# Side-chain requirements of a minibinder for a nucleotidyl transferase domain

The starting design is an 83-residue minibinder that lays a four-stranded sheet against its target, a polymerase nucleotidyl transferase domain-containing protein. All structures and binding outcomes described here come from prediction rather than measurement.

Target sequence: MRKNLVDISLRLHKEKRKYFENYKIYCKRIKEIAESILGEVKVLVFGSVIKNKHQPTSDIDVLIISENLPQNFDERARIRTEIKSKIAPFSPFQIHLSTPEEFDNWYKNFLKDEYEEV

Starting binder sequence: QDDDVKAMVQIIREPFGDNEFEYILFGYVRGPKEKARKAFKELLEELKEYAKKYGAVDGFSLFKRKSGDIEEKFAEIRVVRKN

Backbone model:
């Protein structure tokens, strides 16, 4: 058939517009999902979306901070995957996971004060 | 039209100890079982090629979920920066 089975490149979809226009509502849902998995969390949104400079290929960066975050990569990957799958796997949300220590040591310097708390 | 196979890739850069970065290559495929399996195999090959550009593969995680006739397949590849 003439239709491609897989399109691996990121593509602009009209459906993605709703996520950028309503990212605050979706981020609250992400926080609720993260709480169900990790307990108490702090959630920050950063990147081009909060600066109103997003492009068609942009992502919405969401940082989830939890003391209960496991250290092992496989366990972190499962948590990220579960959150992505529950909110909308095809959405432009990019899920970052961090402990409070990792935030203080690494993310805090990257973000400065260019973020919104959910 | 969108009842066939859909695929997505994300490249996530995260700080990781000692002022180093890691990359997480995230891949996702959704579709009917046989089509999703075929597409996912192709996606994995592309992700492995992308990983070579970013450094050394240091982790690999696969996850699958099924809902009715639809299968969802996830891949995460951890790549650490080369010195």

The binder's first strand runs alongside a target strand, with a backbone hydrogen bond from binder Ile11 to target Gln94. At one end, binder Pro15 meets target Trp106, Tyr107 and Phe110; at the other, binder Lys6, Met8, Tyr28 and Arg30 gather around target Phe90. The sheet also covers the target helix running from Phe73 to Ser85. Each design below mutates the best binder so far, called the parent.

1. The Y28V variant is predicted to gain a great deal of affinity. On the binder's second strand, Val28 lies against target Pro89 and Phe90, as the tyrosine did. Elsewhere, binder Gln10 gains a hydrogen bond to target Asp59, and binder Ile24 shifts from target Phe73 to Arg80. A compact, strand-favoring side chain may let the sheet settle better against this loop. This design becomes the parent.

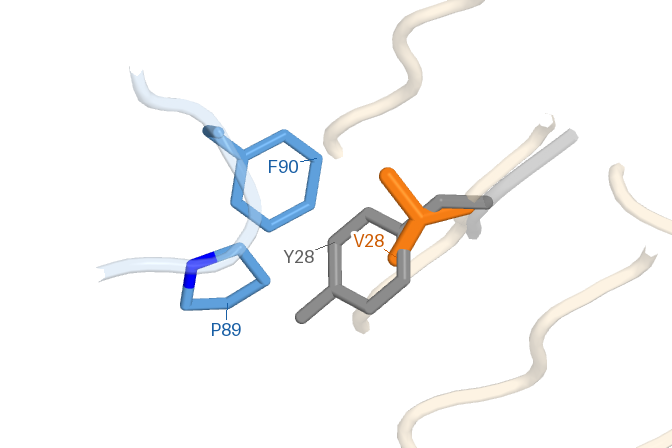
Y28V beside target Pro89 and Phe90, with the old side chain gray, the new one orange and target residues blue. Dashes in these pictures mark polar contacts in a single prediction; the discussion ignores those that don't recur across predictions.

2. The binder with V28F and E76A is predicted to be much weaker than the parent. Phe28 keeps the valine's partners, but Ala76, on the fourth strand, gives up a salt bridge to target Arg80 and a hydrogen bond to Thr81, touching Phe73 instead. Either the returning bulk or the lost polar contacts could be responsible, and neither mutation is kept.

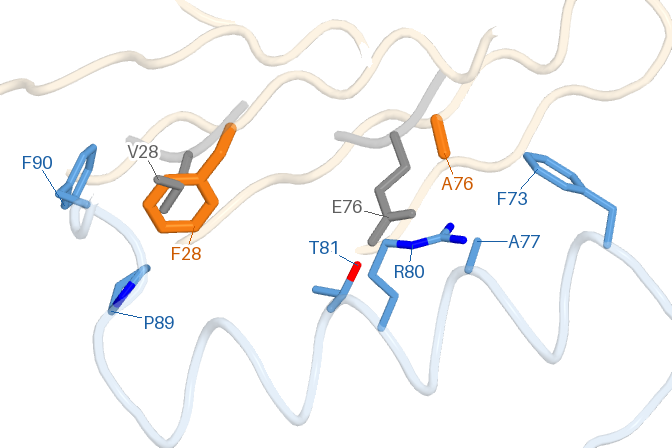
E76A and V28F with target Phe73, Ala77, Arg80, Thr81, Pro89 and Phe90.

3. Together, F21E and S61N are modelled as strongly destabilizing for binding. On the second strand, Glu21 abandons the phenylalanine's contact with target Phe110. On the third, Asn61 rests against target Ala77 in place of the serine's hydrogen bond to Asp74. A carboxylate is a poor substitute for aromatic packing, although the two effects cannot be separated. Both are discarded.

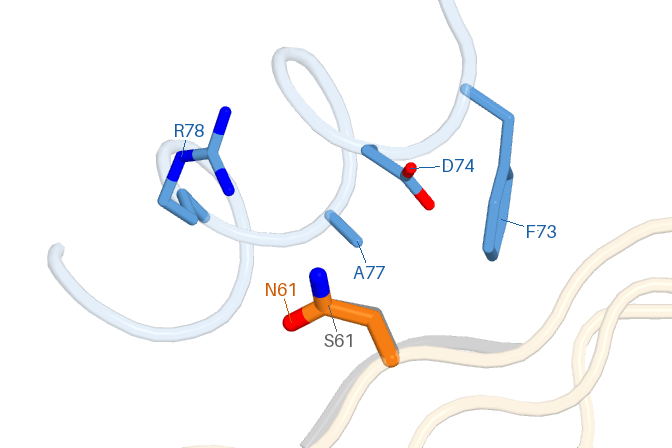
S61N near target Phe73, Asp74, Ala77 and Arg78.

4. Q10E gives a predicted loss of affinity. Gln10, on the first strand, hydrogen-bonds to target Asp59 and the backbone of Phe93. Glu10 forms a salt bridge with target Lys84, but cannot donate hydrogen bonds and brings negative charge close to Asp59. These costs appear to outweigh the new ion pair, and glutamine stays.

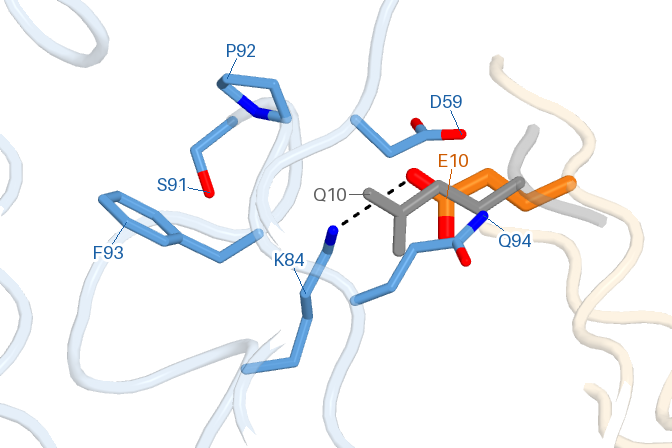
Q10E among target Asp59, Lys84, Phe93 and Gln94.

5. The variant carrying K6F and I24Q is expected to lose much of its affinity. Phe6, on the first strand, still meets target Phe90 but lacks the lysine's contact with Leu12 and salt bridge to Glu15. Gln24, on the second, only grazes target Phe73 and Arg80, whereas isoleucine sat against the arginine. Either change could matter, and neither is retained.

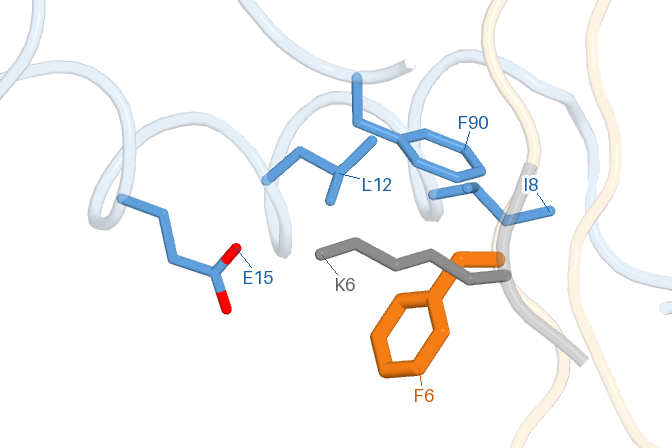
K6F near target Ile8, Leu12, Glu15 and Phe90.

6. With I24G alone, the binder is predicted to be far weaker than the parent. Glycine leaves nothing to cover target Arg80, and binder Pro15 loses touch with target Phe110. Glycine also favors strands poorly, so the isoleucine, which stays, probably supports both the interface and the sheet.

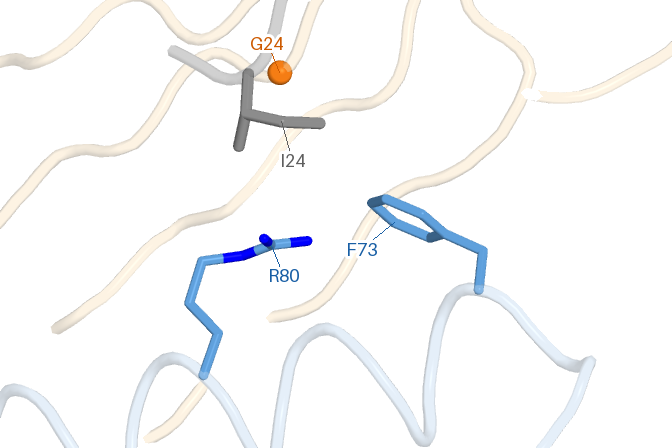
I24G opposite target Phe73 and Arg80.

7. Q10N is computed to be strongly destabilizing for binding. Asparagine keeps the amide but is one methylene shorter, and it merely brushes target Asp59, Phe93 and Gln94 without the glutamine's hydrogen bonds. Read with Q10E, this suggests that the position needs both a donor and sufficient reach. The parent is unchanged.

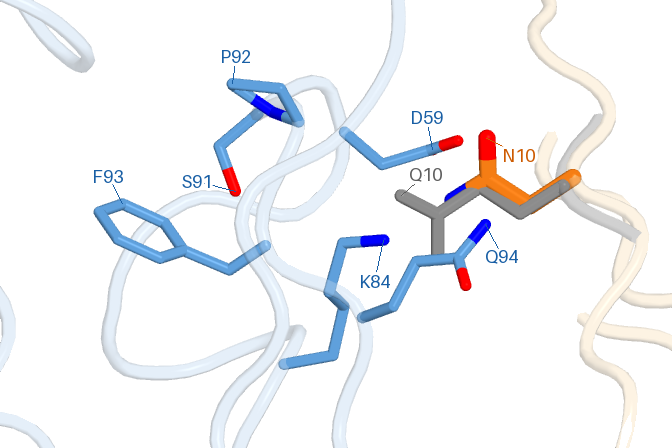
Q10N among target Asp59, Lys84, Phe93 and Gln94.

8. K6Q leaves predicted affinity about level with the parent's. Gln6 stays against target Phe90 while losing Leu12 and the salt bridge to Glu15, and binder Glu72 gains a hydrogen bond to target Ser85. The salt bridge therefore seems dispensable, as does the bond from binder Gln10 to target Asp59, which also disappears. The mutation is not adopted.

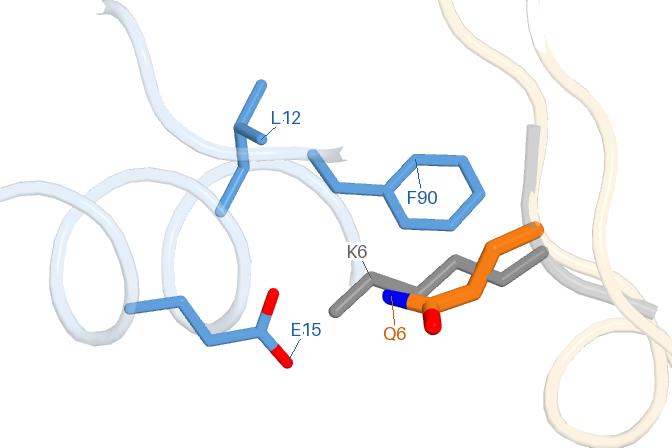
K6Q near target Leu12, Glu15 and Phe90.

9. The variant combining G17A and V28F is predicted to lose affinity heavily. Gly17, at the end of the first strand, skims target Trp106; alanine makes no lasting contact, while Phe28 still meets target Pro89 and Phe90. These small differences do not explain the loss. Both designs containing V28F fare badly, consistent with a preference for valine, but neither isolates it. The pair is dropped.

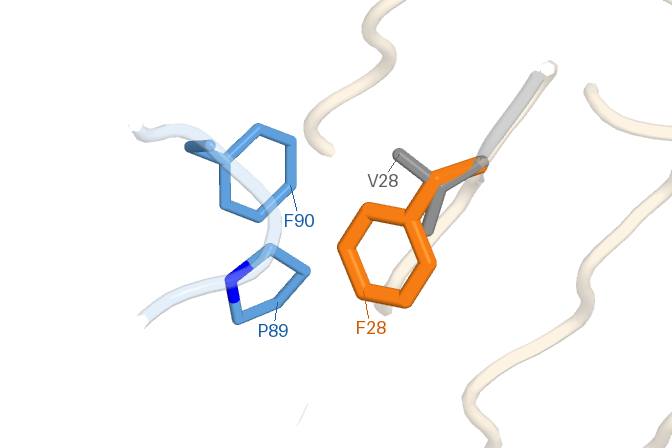
V28F beside target Pro89 and Phe90.

10. The binder with F26T is modelled as comparable to the parent. Threonine, on the second strand, forfeits the ring's contact with target Lys84, while binder Phe63 picks up target Ala77 and Arg78, and binder Glu72 bonds to target Ser85. These gains may compensate, but without an improvement Phe26 remains.

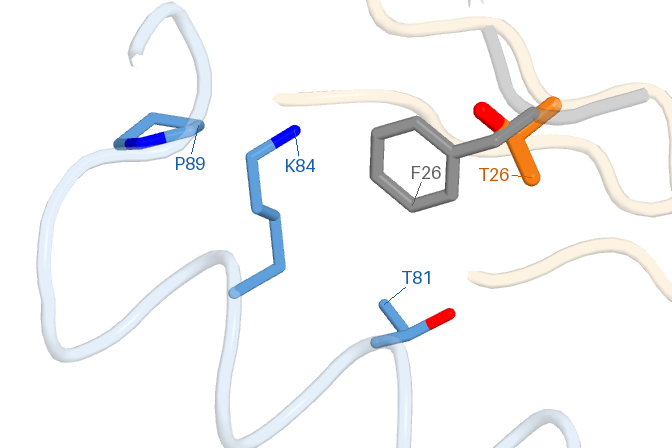
F26T near target Thr81, Lys84 and Pro89.

11. G59F is predicted to destabilize binding. On the third strand, glycine scarcely reaches target Phe73, whereas phenylalanine presses against Phe73 and Asp74. However, binder Glu76 loses its hydrogen bond to target Thr81, and binder Glu14 parts from target Tyr107. The added bulk may unseat the sheet, and glycine is kept.

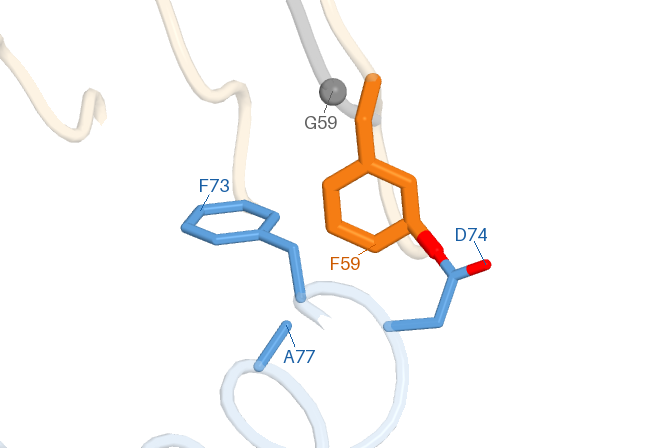
G59F against target Phe73, Asp74 and Ala77.

12. E76Q yields a predicted gain in affinity. Gln76 replaces the salt bridge to target Arg80 with a hydrogen bond, keeps the bond to Thr81 and adds one to the backbone of Ala77. Unlike a carboxylate, an amide both donates and accepts, which plausibly suits this stretch of helix. This design becomes the parent.

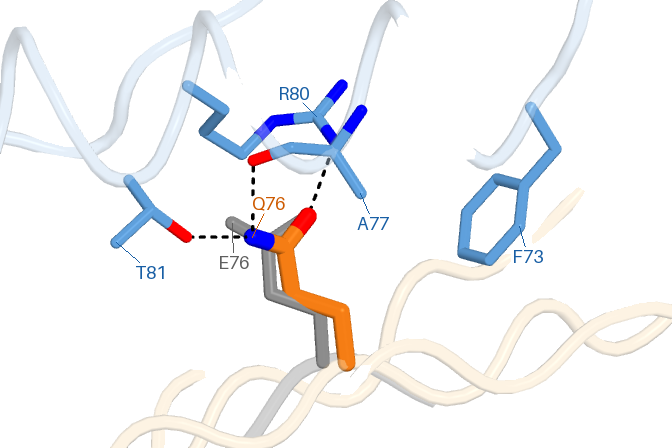
E76Q facing target Phe73, Ala77, Arg80 and Thr81.

13. The variant with K6R and F26I is expected to suffer a large loss of affinity. Arg6 reproduces the lysine's contacts with target Glu15 and Phe90. Ile26 loses target Lys84 and only brushes Arg80, while binder contacts with target Trp106, Tyr107 and Phe110 thin out. Since threonine is tolerated at position 26, removing the ring is unlikely to be the whole explanation. Neither mutation is kept.

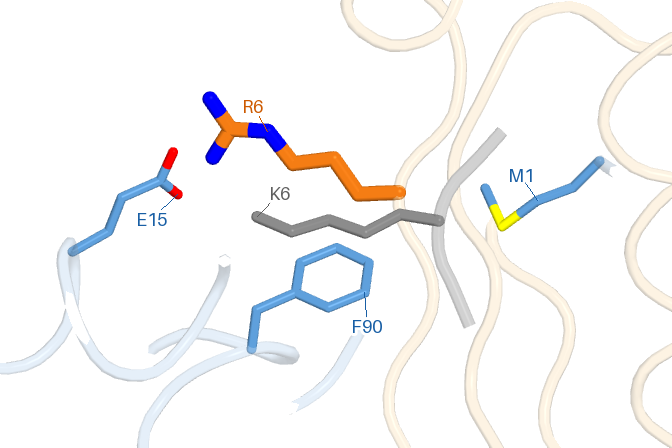
K6R near target Met1, Glu15 and Phe90.

14. The binder bearing E14T and G59I is predicted to be much weaker than the parent. Glu14, on the first strand, forms a salt bridge with target Arg80, bonds to the backbone of Leu97 and lies against Tyr107; the short, neutral threonine only skims His96 and Tyr107. Ile59 adds bulk against target Phe73, as phenylalanine did. Both mutations may contribute, and both are discarded.

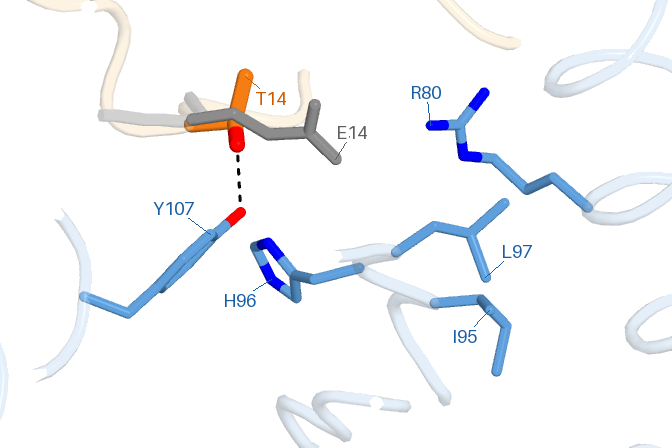
E14T among target Arg80, Ile95, His96, Leu97 and Tyr107.

15. R65K and F74Y are jointly modelled as stabilizing for binding. On the third strand, Lys65 trades the arginine's hydrogen bond to target Ser85 for a salt bridge with Glu82, while still touching the serine. On the fourth, Tyr74 stays against target Thr81 and Ser85 but leaves Pro89. The new ion pair is a plausible source of the gain, though neither mutation is tested alone. Both enter the new parent.

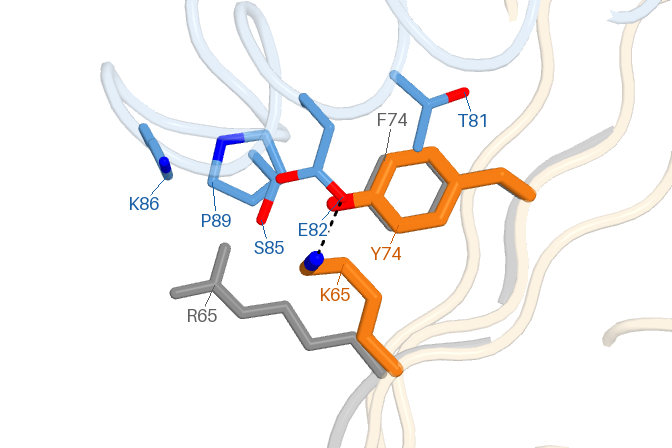
F74Y and R65K beside target Thr81, Glu82, Ser85, Lys86 and Pro89.

16. K6R alone produces little change in predicted affinity. Arginine keeps the contact with target Phe90 and restores a salt bridge to Glu15 that this parent lacks, again suggesting that the ion pair adds little. Although the parent differs, the result points toward F26I, or the combination, as the problem in design 13. Lysine stays.

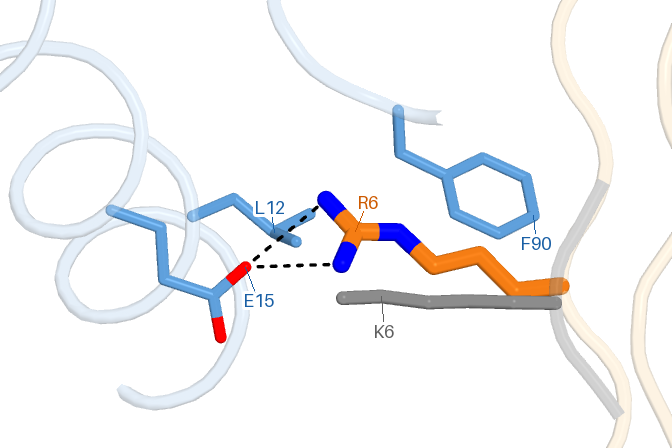
K6R near target Leu12, Glu15 and Phe90.

17. The G17K variant is predicted roughly to keep the parent's affinity. Lysine lies against target Trp106, which glycine hardly reaches, and binder Glu14 gains a hydrogen bond to target His96. These contacts bring no clear benefit, perhaps because ordering a flexible side chain offsets them, and the mutation is not adopted.

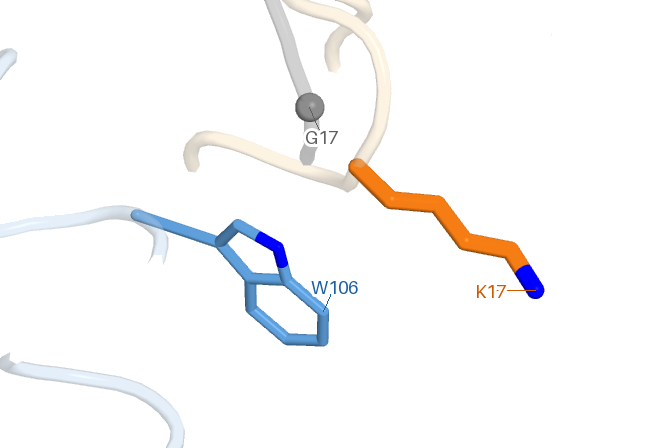
G17K beside target Trp106.

The best binder is design 15, which carries Y28V, R65K, F74Y and E76Q. It is predicted to bind far better than the starting design, with a confidently modelled interface.

Final binder sequence: QDDDVKAMVQIIREPFGDNEFEYILFGVVRGPKEKARKAFKELLEELKEYAKKYGAVDGFSLFKKKSGDIEEKYAQIRVVRKN

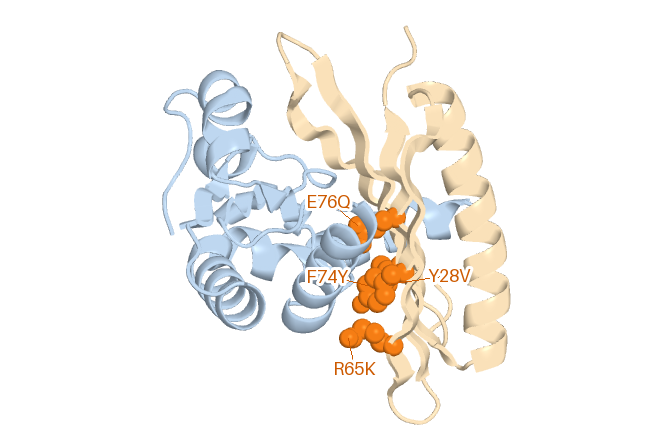
The final complex, with the target pale blue, the binder pale orange and side chains that differ from the start as orange spheres.

Against this target, the predictions favor a binder whose first strand pairs with target Gln94 and whose Gln10 reaches the backbone of target Phe93. The target helix is best matched by hydrophobic Ile24 against Arg80 and the amide of Gln76 bonding to Ala77, Arg80 and Thr81. Binder Lys65, facing target Glu82, is favored together with Tyr74. At the target's Pro89–Phe90 loop, compact Val28 is preferred to tyrosine. Binder Glu14, paired with target Arg80, and Pro15 and Phe21, on the target's aromatic patch, seem worth preserving, although none is tested alone.

Binder positions 6, 17 and 26 accept some substitutions without predicted benefit. The predictions disfavor an acidic or shortened side chain at position 10, glycine at 24, bulk at 59 and probably a large ring at 28.